The target is an AbrB family transcriptional regulator from Desulfurococcaceae: MPATIEETVKVDQKGRITIPIAVRELFDIREGMYLLMIADKEAREIKLVPLPVAAKLAKLKLLVEDRTGVLAELTRFIAGYNVDIVSTKCVVLKREELGECEMIVDISKTGWADPSVIVGELRKLEPVKNVELVQLSV

The starting binder is a nanobody, numbered sequentially along its chain: DVQLQESGGGLVQAGGSLRLSCAASGSVSRFSRMGWWRQAPGKEREFVARIARDGDILLADSVKGRFTISIDSAENTLALQMNRLKPEDTAVYYCFAFRGDFYWGQGTQVTVSS

Here is the predicted structure of the unmutated complex.
């Protein structure tokens, strides 16, 4: 089984925490790197995901058909454009008709300066009804 | 079920031109898009160009103004016209098509010498 590190960290008066050195070593976290923070109120969890130094993050909000295989087709298409998927959350809006996926992706390896290109490609897919893009600043 | 075969690769001097072709089994109209990727030794695969069923064309920034992509409906082939070639264009060029998943050809070598 993989090793699990459990440590408590204290929030200081300016809202800061120190990532323990054992965790930084395990994930090769160094000064100047960015972490993606994903706060989930319902789960009462905060996830920190290490990012490559050259990452360019975008959040995609997709409105899609709710049918078998749509998520798999989306992920194969996105990966086929050298886009790394960092996080995916999908919910059913109307069973067997409509779903919504939010994806956080790294578009740094696509070869385009304009991050909206992947939006245009996704909009041309049959199961995709709408796509919105929010580029996350780093 | 889907078979793609590239042709037209070869050796060319910098500044020269090549035309790649990709023959498809069955009608090209069944794919929402067709195009080209390339891979140089030791590097990640790089998008080159694609043409969508509605005729919309997308080119990588690195090839805009030099490469042209087209479909010949009569011959049921995809073409890539490559002009003003640079040594950096040296790679294996793969034809692709998309319908629910990606389908790939076996690749054709393009080598650009200085």
């Amino acid at each position: 089984m993989p090793a699990t590190i459990e440590e408590t960290v204290k929030v200081d008066q300016k809202g800061r925490i120190t990532i323990p050195i054992a965790v930084r070593e395990l994930f090769d976290i160094r000064e100047g790197m960015y972490l993606l923070m994903i706060a989930d109120k319902e789960a009462r969890e905060i996830k920190l995901v290490p990012l490559p130094v050259a990452a360019k993050l975008a959040k995609l909000k997709l409105l899609v058909e709710d049918r078998t295989g749509v998520l798999a087709e989306l992920t194969r298409f996105i990966a086929g454009y050298n886009v790394d998927i960092v996080s995916t959350k999908c919910v059913v809006l109307k069973r067997e008709e409509l779903g919504e996926c939010e994806m956080i992706v790294d578009i740094s390896k696509t070869g385009w300066a304009d991050p909206s290109v992947i939006v245009g490609e996704l909009r041309k897919l049959e199961p995709v009804k709408n796509v919105e893009l929010v580029q996350l600043s780093v | 079920d889907v078979q793609l075969q590239e042709s037209g690769g070869g050796l060319v001097q910098a500044g020269g031109s090549l035309r790649l072709s990709c023959a498809a089994s069955g009608s090209v109209s069944r794919f929402s898009r067709m195009g080209w990727w390339r891979q140089a030794p030791g590097k990640e695969r790089e998008f080159v160009a694609r043409i969508a069923r509605d005729g919309d064309i997308l080119l990588a920034d690195s090839v805009k103004g030099r490469f042209t992509i087209s479909i010949d409906s009569a011959e049921n082939t995809l073409a890539l016209q490559m002009n003003r070639l640079k040594p950096e264009d040296t790679a294996v060029y793969y034809c692709f098509a998309f319908r629910g998943d990606f389908y790939w050809g076996q690749g054709t070598q393009v080598t650009v010498s200085s």

Every structure and every verdict on binding here comes from prediction, not measurement.

How would binding to the target shift if the binder took on aspartate in place of Ser32, in CDR1?

Result: It would probably strengthen. Ser32 has no steady partner, while Asp32 sits near the target's Glu73, a like charge. The binder's Leu59 and Asp61 also lose their contacts with the target's Trp112 and Ala113. None of this explains the gain, but the variant becomes the incumbent, the design on which the next change is made.

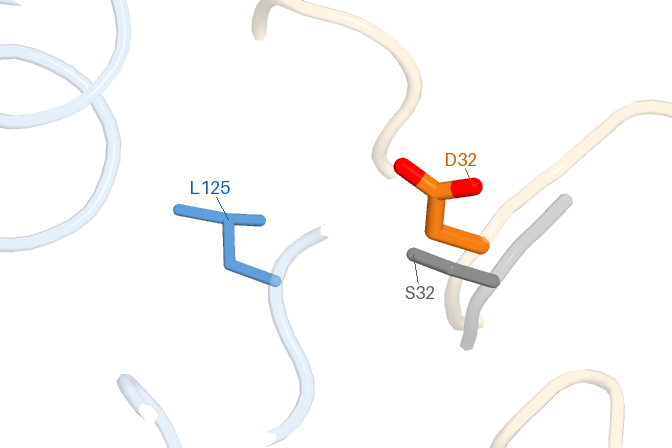
Aspartate in place of Ser32 near target Leu125, with the old side chain gray, the new one orange and the target blue. In every panel, a dashed line is a polar contact in that particular model; the discussion ignores those that don't recur across predictions.

Would threonine in place of Asp56, in CDR2, strengthen how the binder grips the target?

Result: No, the predicted grip is far weaker. Asp56 rests against the target's Lys124, whereas the threonine variant cannot be placed reliably. Threonine branches close to the backbone and may fit poorly here, though there are no new contacts to confirm that. Asp56 stays.

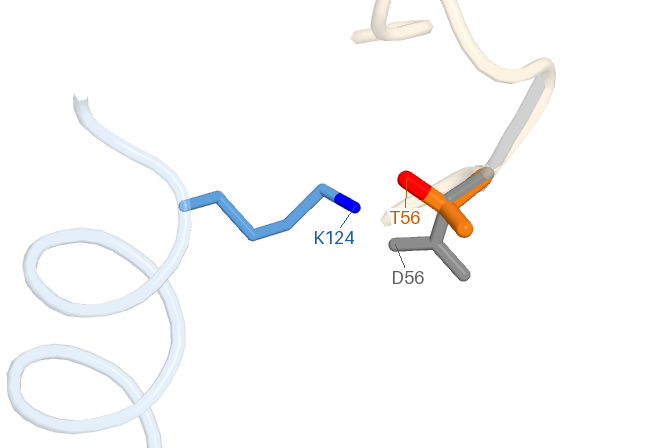
Threonine in place of Asp56, overlaid on the incumbent's pose beside target Lys124.

Is binding preserved, improved, or reduced with serine in place of Arg30, in CDR1?

Result: Preserved, by prediction. Neither side chain touches the target steadily, which probably explains why losing the charge matters little. The binder's Phe98 gains a contact with the target's Glu73, but the incumbent stands.

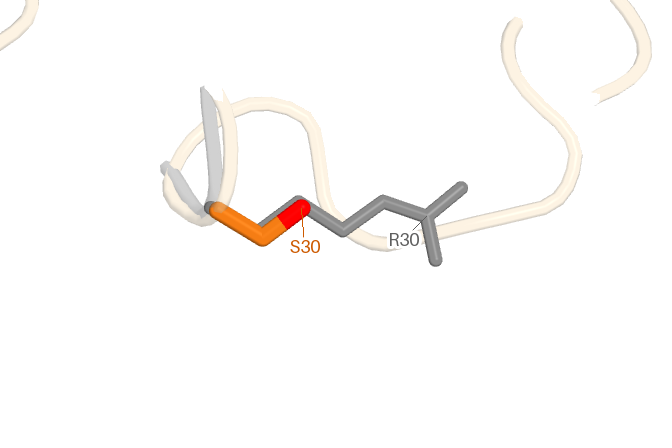
Serine in place of Arg30, with no target residue near enough to draw.

Is the variant with histidine in place of Phe102, in CDR3, worse at binding than the incumbent?

Result: Yes, it is predicted to be much worse. Phe102 lies against the target's Phe77 and Gly80, and with histidine no dependable bound arrangement emerges. This nonpolar stretch of helix likely suits a phenyl ring better than a smaller, polar one. Phe102 remains.

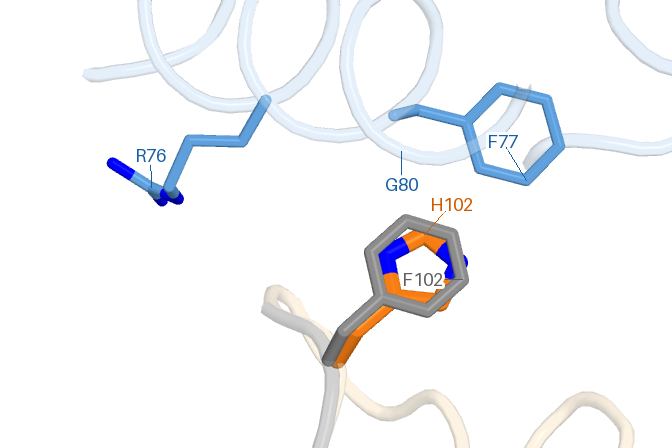
Histidine in place of Phe102, overlaid on the incumbent's pose beside target Arg76, Phe77 and Gly80.

Would you expect glutamine in place of Arg33, in CDR1, to loosen this binder's hold?

Result: No, the modelled hold is about the same. Arg33 touches the target's Phe77 and makes both a salt bridge and a backbone hydrogen bond to its Glu121. Glutamine keeps the Phe77 contact and hydrogen-bonds to the target's Tyr81 and Glu121, while binder Asp56 gains a salt bridge to target Lys124. The charge at position 33 seems dispensable, but the change is not kept.

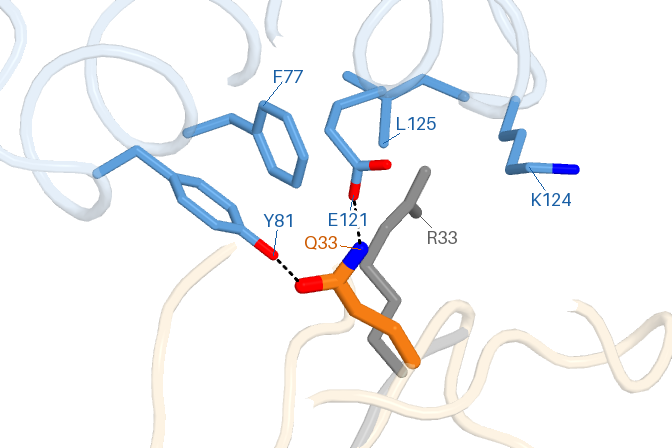
Glutamine in place of Arg33, among target Phe77, Tyr81, Glu121, Lys124 and Leu125.

Could lysine in place of Arg50, in CDR2, give the binder a tighter hold?

Result: No, a far looser hold is predicted. Arg50 forms a salt bridge with the target's Glu121. Lysine keeps the positive charge, yet the variant finds no convincing position on the target. Arginine's reach and its broad, hydrogen-bonding tip may therefore matter, and it stays.

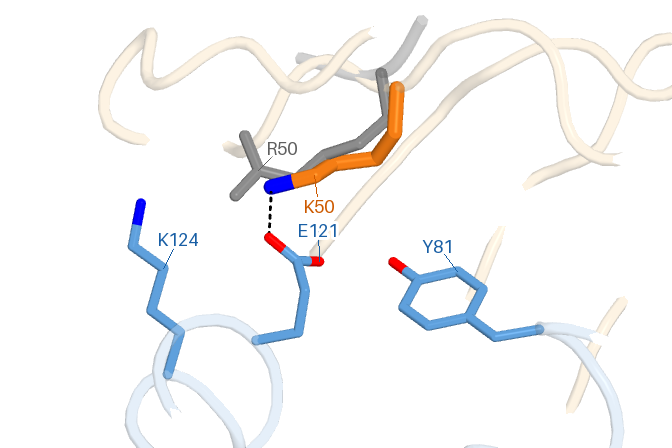
Lysine in place of Arg50, near target Tyr81, Glu121 and Lys124.

How would binding shift if the binder took on methionine in place of Phe98, in CDR3?

Result: It would likely weaken greatly. Phe98 nestles against the target's Phe77 and Leu125, while the methionine variant's placement is uncertain. Both side chains are hydrophobic, so this patch appears to want the shape of a flat, rigid ring as well. The change is dropped.

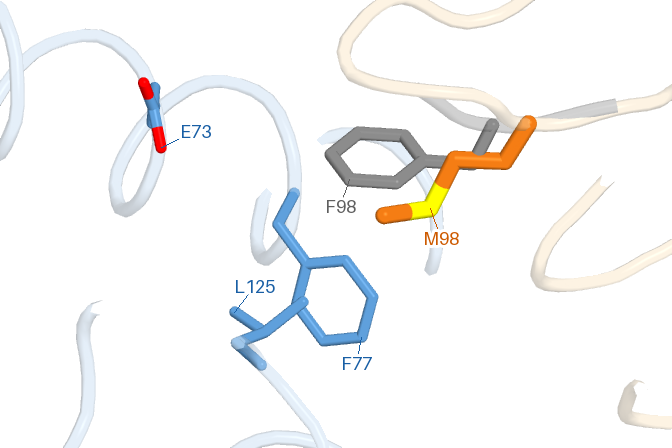
Methionine in place of Phe98, near target Glu73, Phe77 and Leu125.

Would leucine in place of Arg33 strengthen the binder's grip?

Result: Yes, it strengthens predicted binding. This CDR1 position gives up its bonds to the target's Glu121, keeps Phe77 and now touches Lys124. Next door, binder Asp32 settles against target Leu125 and Glu126, hydrogen-bonding to the latter's backbone. The binder's Arg45 and Leu58 lose contacts with the target's Asn82 and Val117, respectively. A compact hydrophobic side chain plausibly suits the phenyl ring and the lysine's carbon stem, and lets the loop sit closer. Leu33 joins Asp32 in the new incumbent.

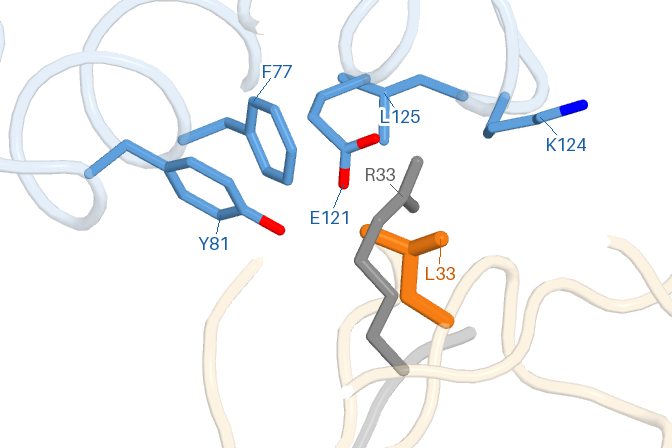
Leucine in place of Arg33, among target Phe77, Tyr81, Glu121, Lys124 and Leu125.

Is binding preserved, improved, or reduced with glutamate in place of Asp54, in CDR2?

Result: Preserved, in the model. Both acids form a salt bridge with the target's Lys124, which may be all this position needs. The longer glutamate also leans on that lysine, which now lies near the like charge of binder Arg50. The incumbent keeps Asp54.

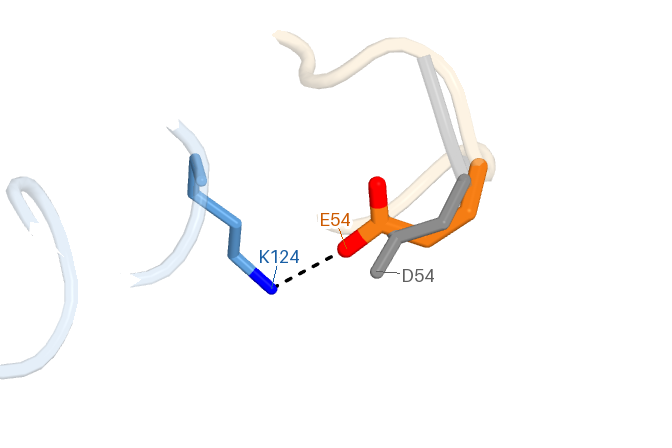
Glutamate in place of Asp54, beside target Lys124.

Is the variant with tyrosine in place of Arg50 worse at binding than the incumbent?

Result: Yes, far worse by prediction. Tyrosine cannot replace the salt bridge from CDR2 to the target's Glu121, and no trustworthy complex emerges. Together with the lysine trial, this suggests that neither bulk nor charge alone stands in for arginine. Arg50 is retained.

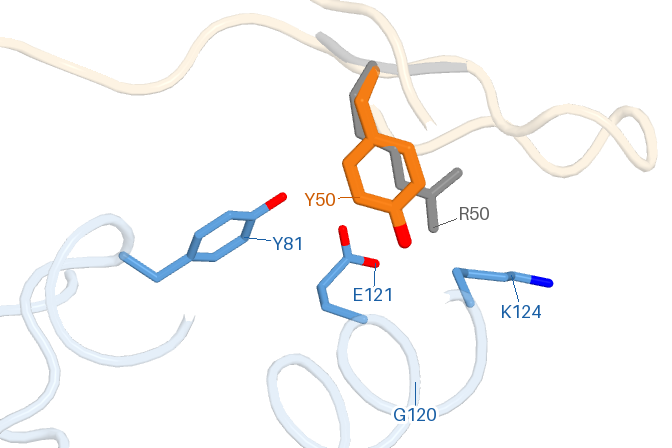
Tyrosine in place of Arg50, overlaid on the incumbent's pose near target Tyr81, Glu121 and Lys124.

Would you expect histidine in place of Gly100, in CDR3, to loosen the hold?

Result: No, the computed hold is essentially unchanged. Either residue hydrogen-bonds through its backbone to the target's Arg76. Histidine adds a hydrogen bond to target Glu73, which also meets binder Phe98 but lies near the like charge of binder Asp32. These effects may cancel, and Gly100 stays.

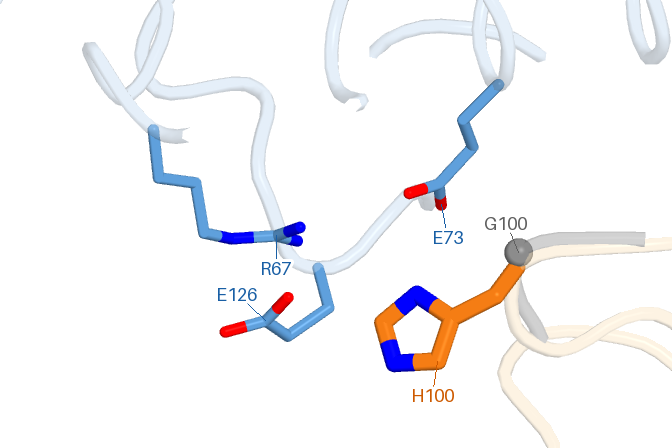
Histidine in place of Gly100, near target Arg67, Glu73 and Glu126.

Could valine in place of Phe98 give the binder a tighter hold?

Result: No, a looser hold is expected. Valine still touches the target's Phe77 but no longer reaches Leu125. Further along CDR3, Arg99 loses target Glu126 and Gly100 loses its hydrogen bond to target Arg76. The larger ring may thus help seat the whole loop, and it is kept.

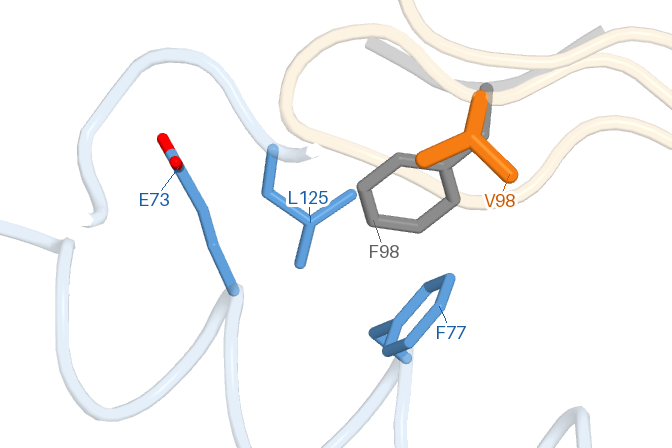
Valine in place of Phe98, near target Glu73, Phe77 and Leu125.

How would binding shift if the binder took on phenylalanine in place of Leu58, in CDR2?

Result: It would probably not shift much. Leucine lies against the target's Glu121, and phenylalanine against its Val117 instead. Trading one helix contact for another appears to be an even exchange, so Leu58 remains.

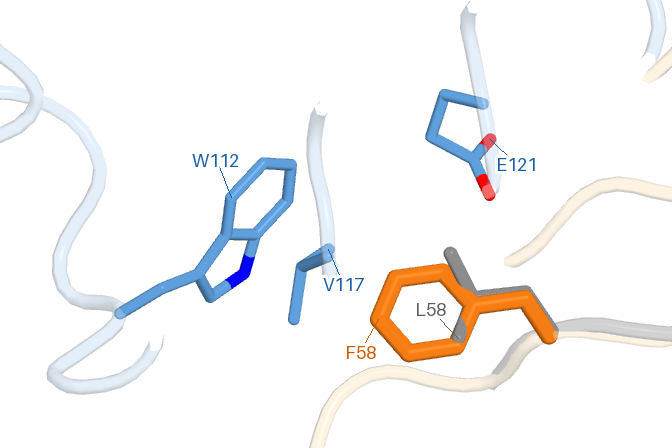
Phenylalanine in place of Leu58, near target Trp112, Val117 and Glu121.

Would glutamine in place of Asp32 strengthen the binder's grip?

Result: No, it weakens the predicted grip. Glutamine keeps this CDR1 position against the target's Leu125 but loses Glu126, including the hydrogen bond to its backbone. Binder Arg99 also parts from Glu126. The shorter aspartate seems better shaped to meet this target loop, and it stays.

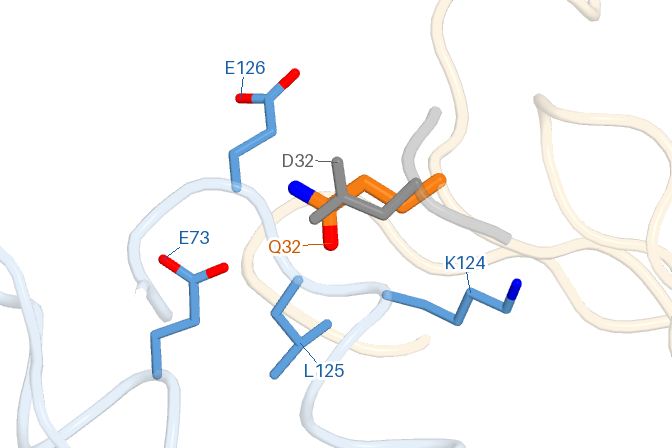
Glutamine in place of Asp32, near target Glu73, Lys124, Leu125 and Glu126.

Is binding preserved, improved, or reduced with glutamine in place of Ala52, in CDR2?

Result: Sharply reduced, by prediction. Both residues touch the target's Lys124, but binder Asp32 loses its contacts with target Leu125 and Glu126. New framework contacts, from Arg45 to target Asn82 and Phe47 to target Tyr81, do not compensate. The extra bulk may push CDR1 off its site. Ala52 is kept.

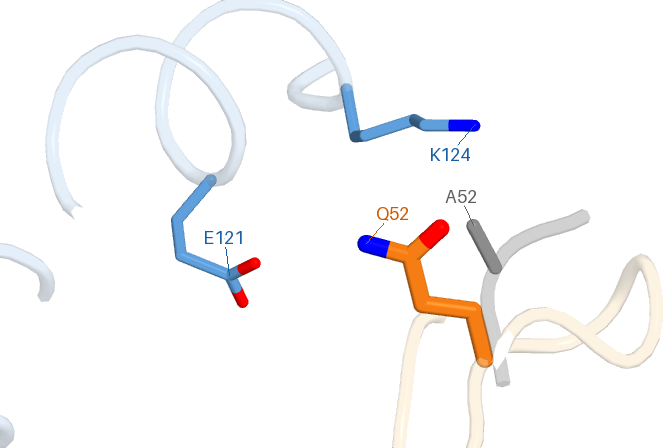
Glutamine in place of Ala52, near target Glu121 and Lys124.

Is the variant with glutamine in place of Asp56 worse at binding than the incumbent?

Result: No, they are predicted to be comparable. This CDR2 position still rests on the target's Lys124, with a hydrogen bond replacing the salt bridge. Charge seems optional here, which points to shape as threonine's problem, although that trial used an earlier incumbent. The change is not carried forward.

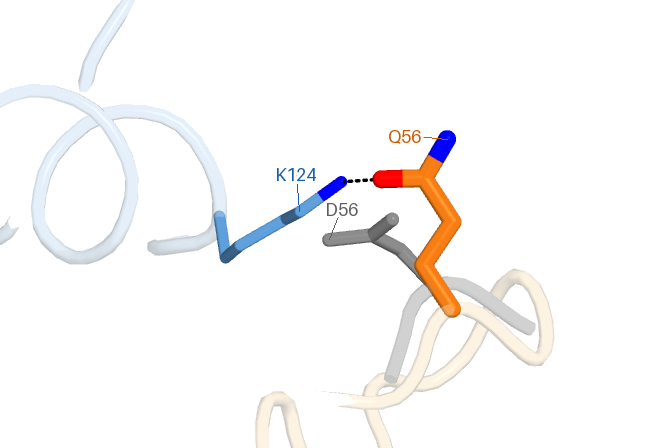
Glutamine in place of Asp56, beside target Lys124.

Would you expect glutamine in place of Phe98 to loosen the binder's hold?

Result: Yes, the modelled hold loosens greatly. Glutamine keeps the target's Leu125 and hydrogen-bonds to the backbone of its Glu126, but loses Phe77, and the binder shifts. Binder Asp32 loses its contacts while remaining near the like charge of Glu126, and binder Arg45 approaches target Arg76. A polar amide apparently cannot anchor CDR3 on this hydrophobic patch. The incumbent stands.

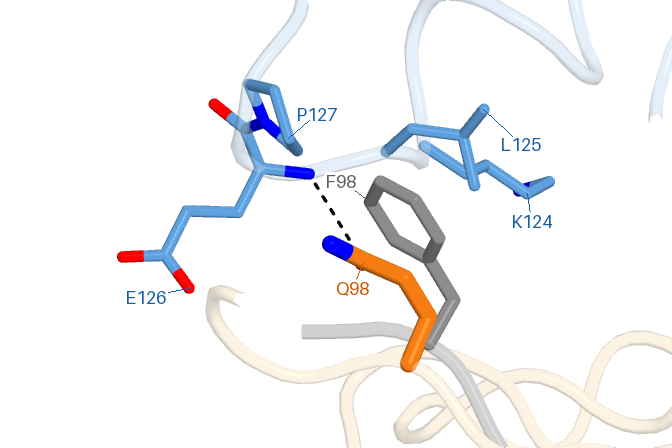
Glutamine in place of Phe98, with the incumbent overlaid on the new pose near target Lys124, Leu125, Glu126 and Pro127.

The best design overall carries aspartate in place of Ser32 and leucine in place of Arg33. It is predicted to bind far better than the starting nanobody, with moderate confidence in the modelled interface.

Its sequence is: DVQLQESGGGLVQAGGSLRLSCAASGSVSRFDLMGWWRQAPGKEREFVARIARDGDILLADSVKGRFTISIDSAENTLALQMNRLKPEDTAVYYCFAFRGDFYWGQGTQVTVSS

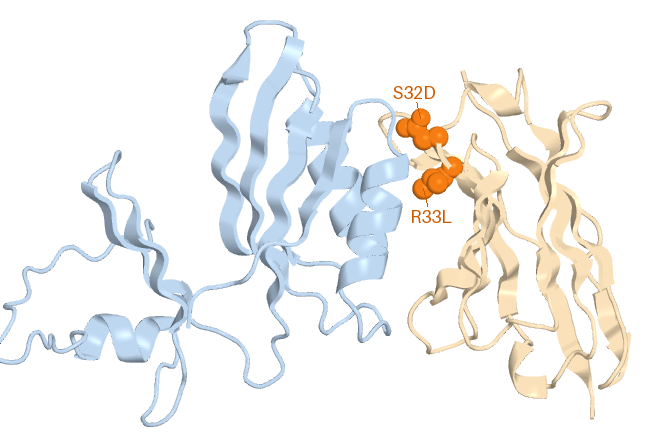
The final complex, with the target pale blue, the binder pale orange, and binder Asp32 and Leu33 as orange spheres.

What, then, does this target want from a binder? The predictions favor hydrophobic cover around its Phe77: phenyl rings at binder positions 98 and 102, and leucine at 33. Around that core they favor Arg50 paired with target Glu121, Asp32 meeting the backbone of target Glu126, and a small residue at 52 beside target Lys124. That lysine accepts either acid at binder position 54, and aspartate or glutamine at 56. Binder Asp101 pairs with target Arg76, and framework Trp37 and Phe47 touch target Tyr81 and Trp112, though no trial tests them.

The predictions argue against smaller, more flexible or polar substitutes for the two phenylalanines, lysine or tyrosine at 50, glutamine at 32 or 52, and threonine at 56. Positions 30, 58 and 100 tolerate the changes tried, without gain. At the anchoring positions, matching a residue's charge or hydrophobicity appears to be insufficient unless its shape matches too.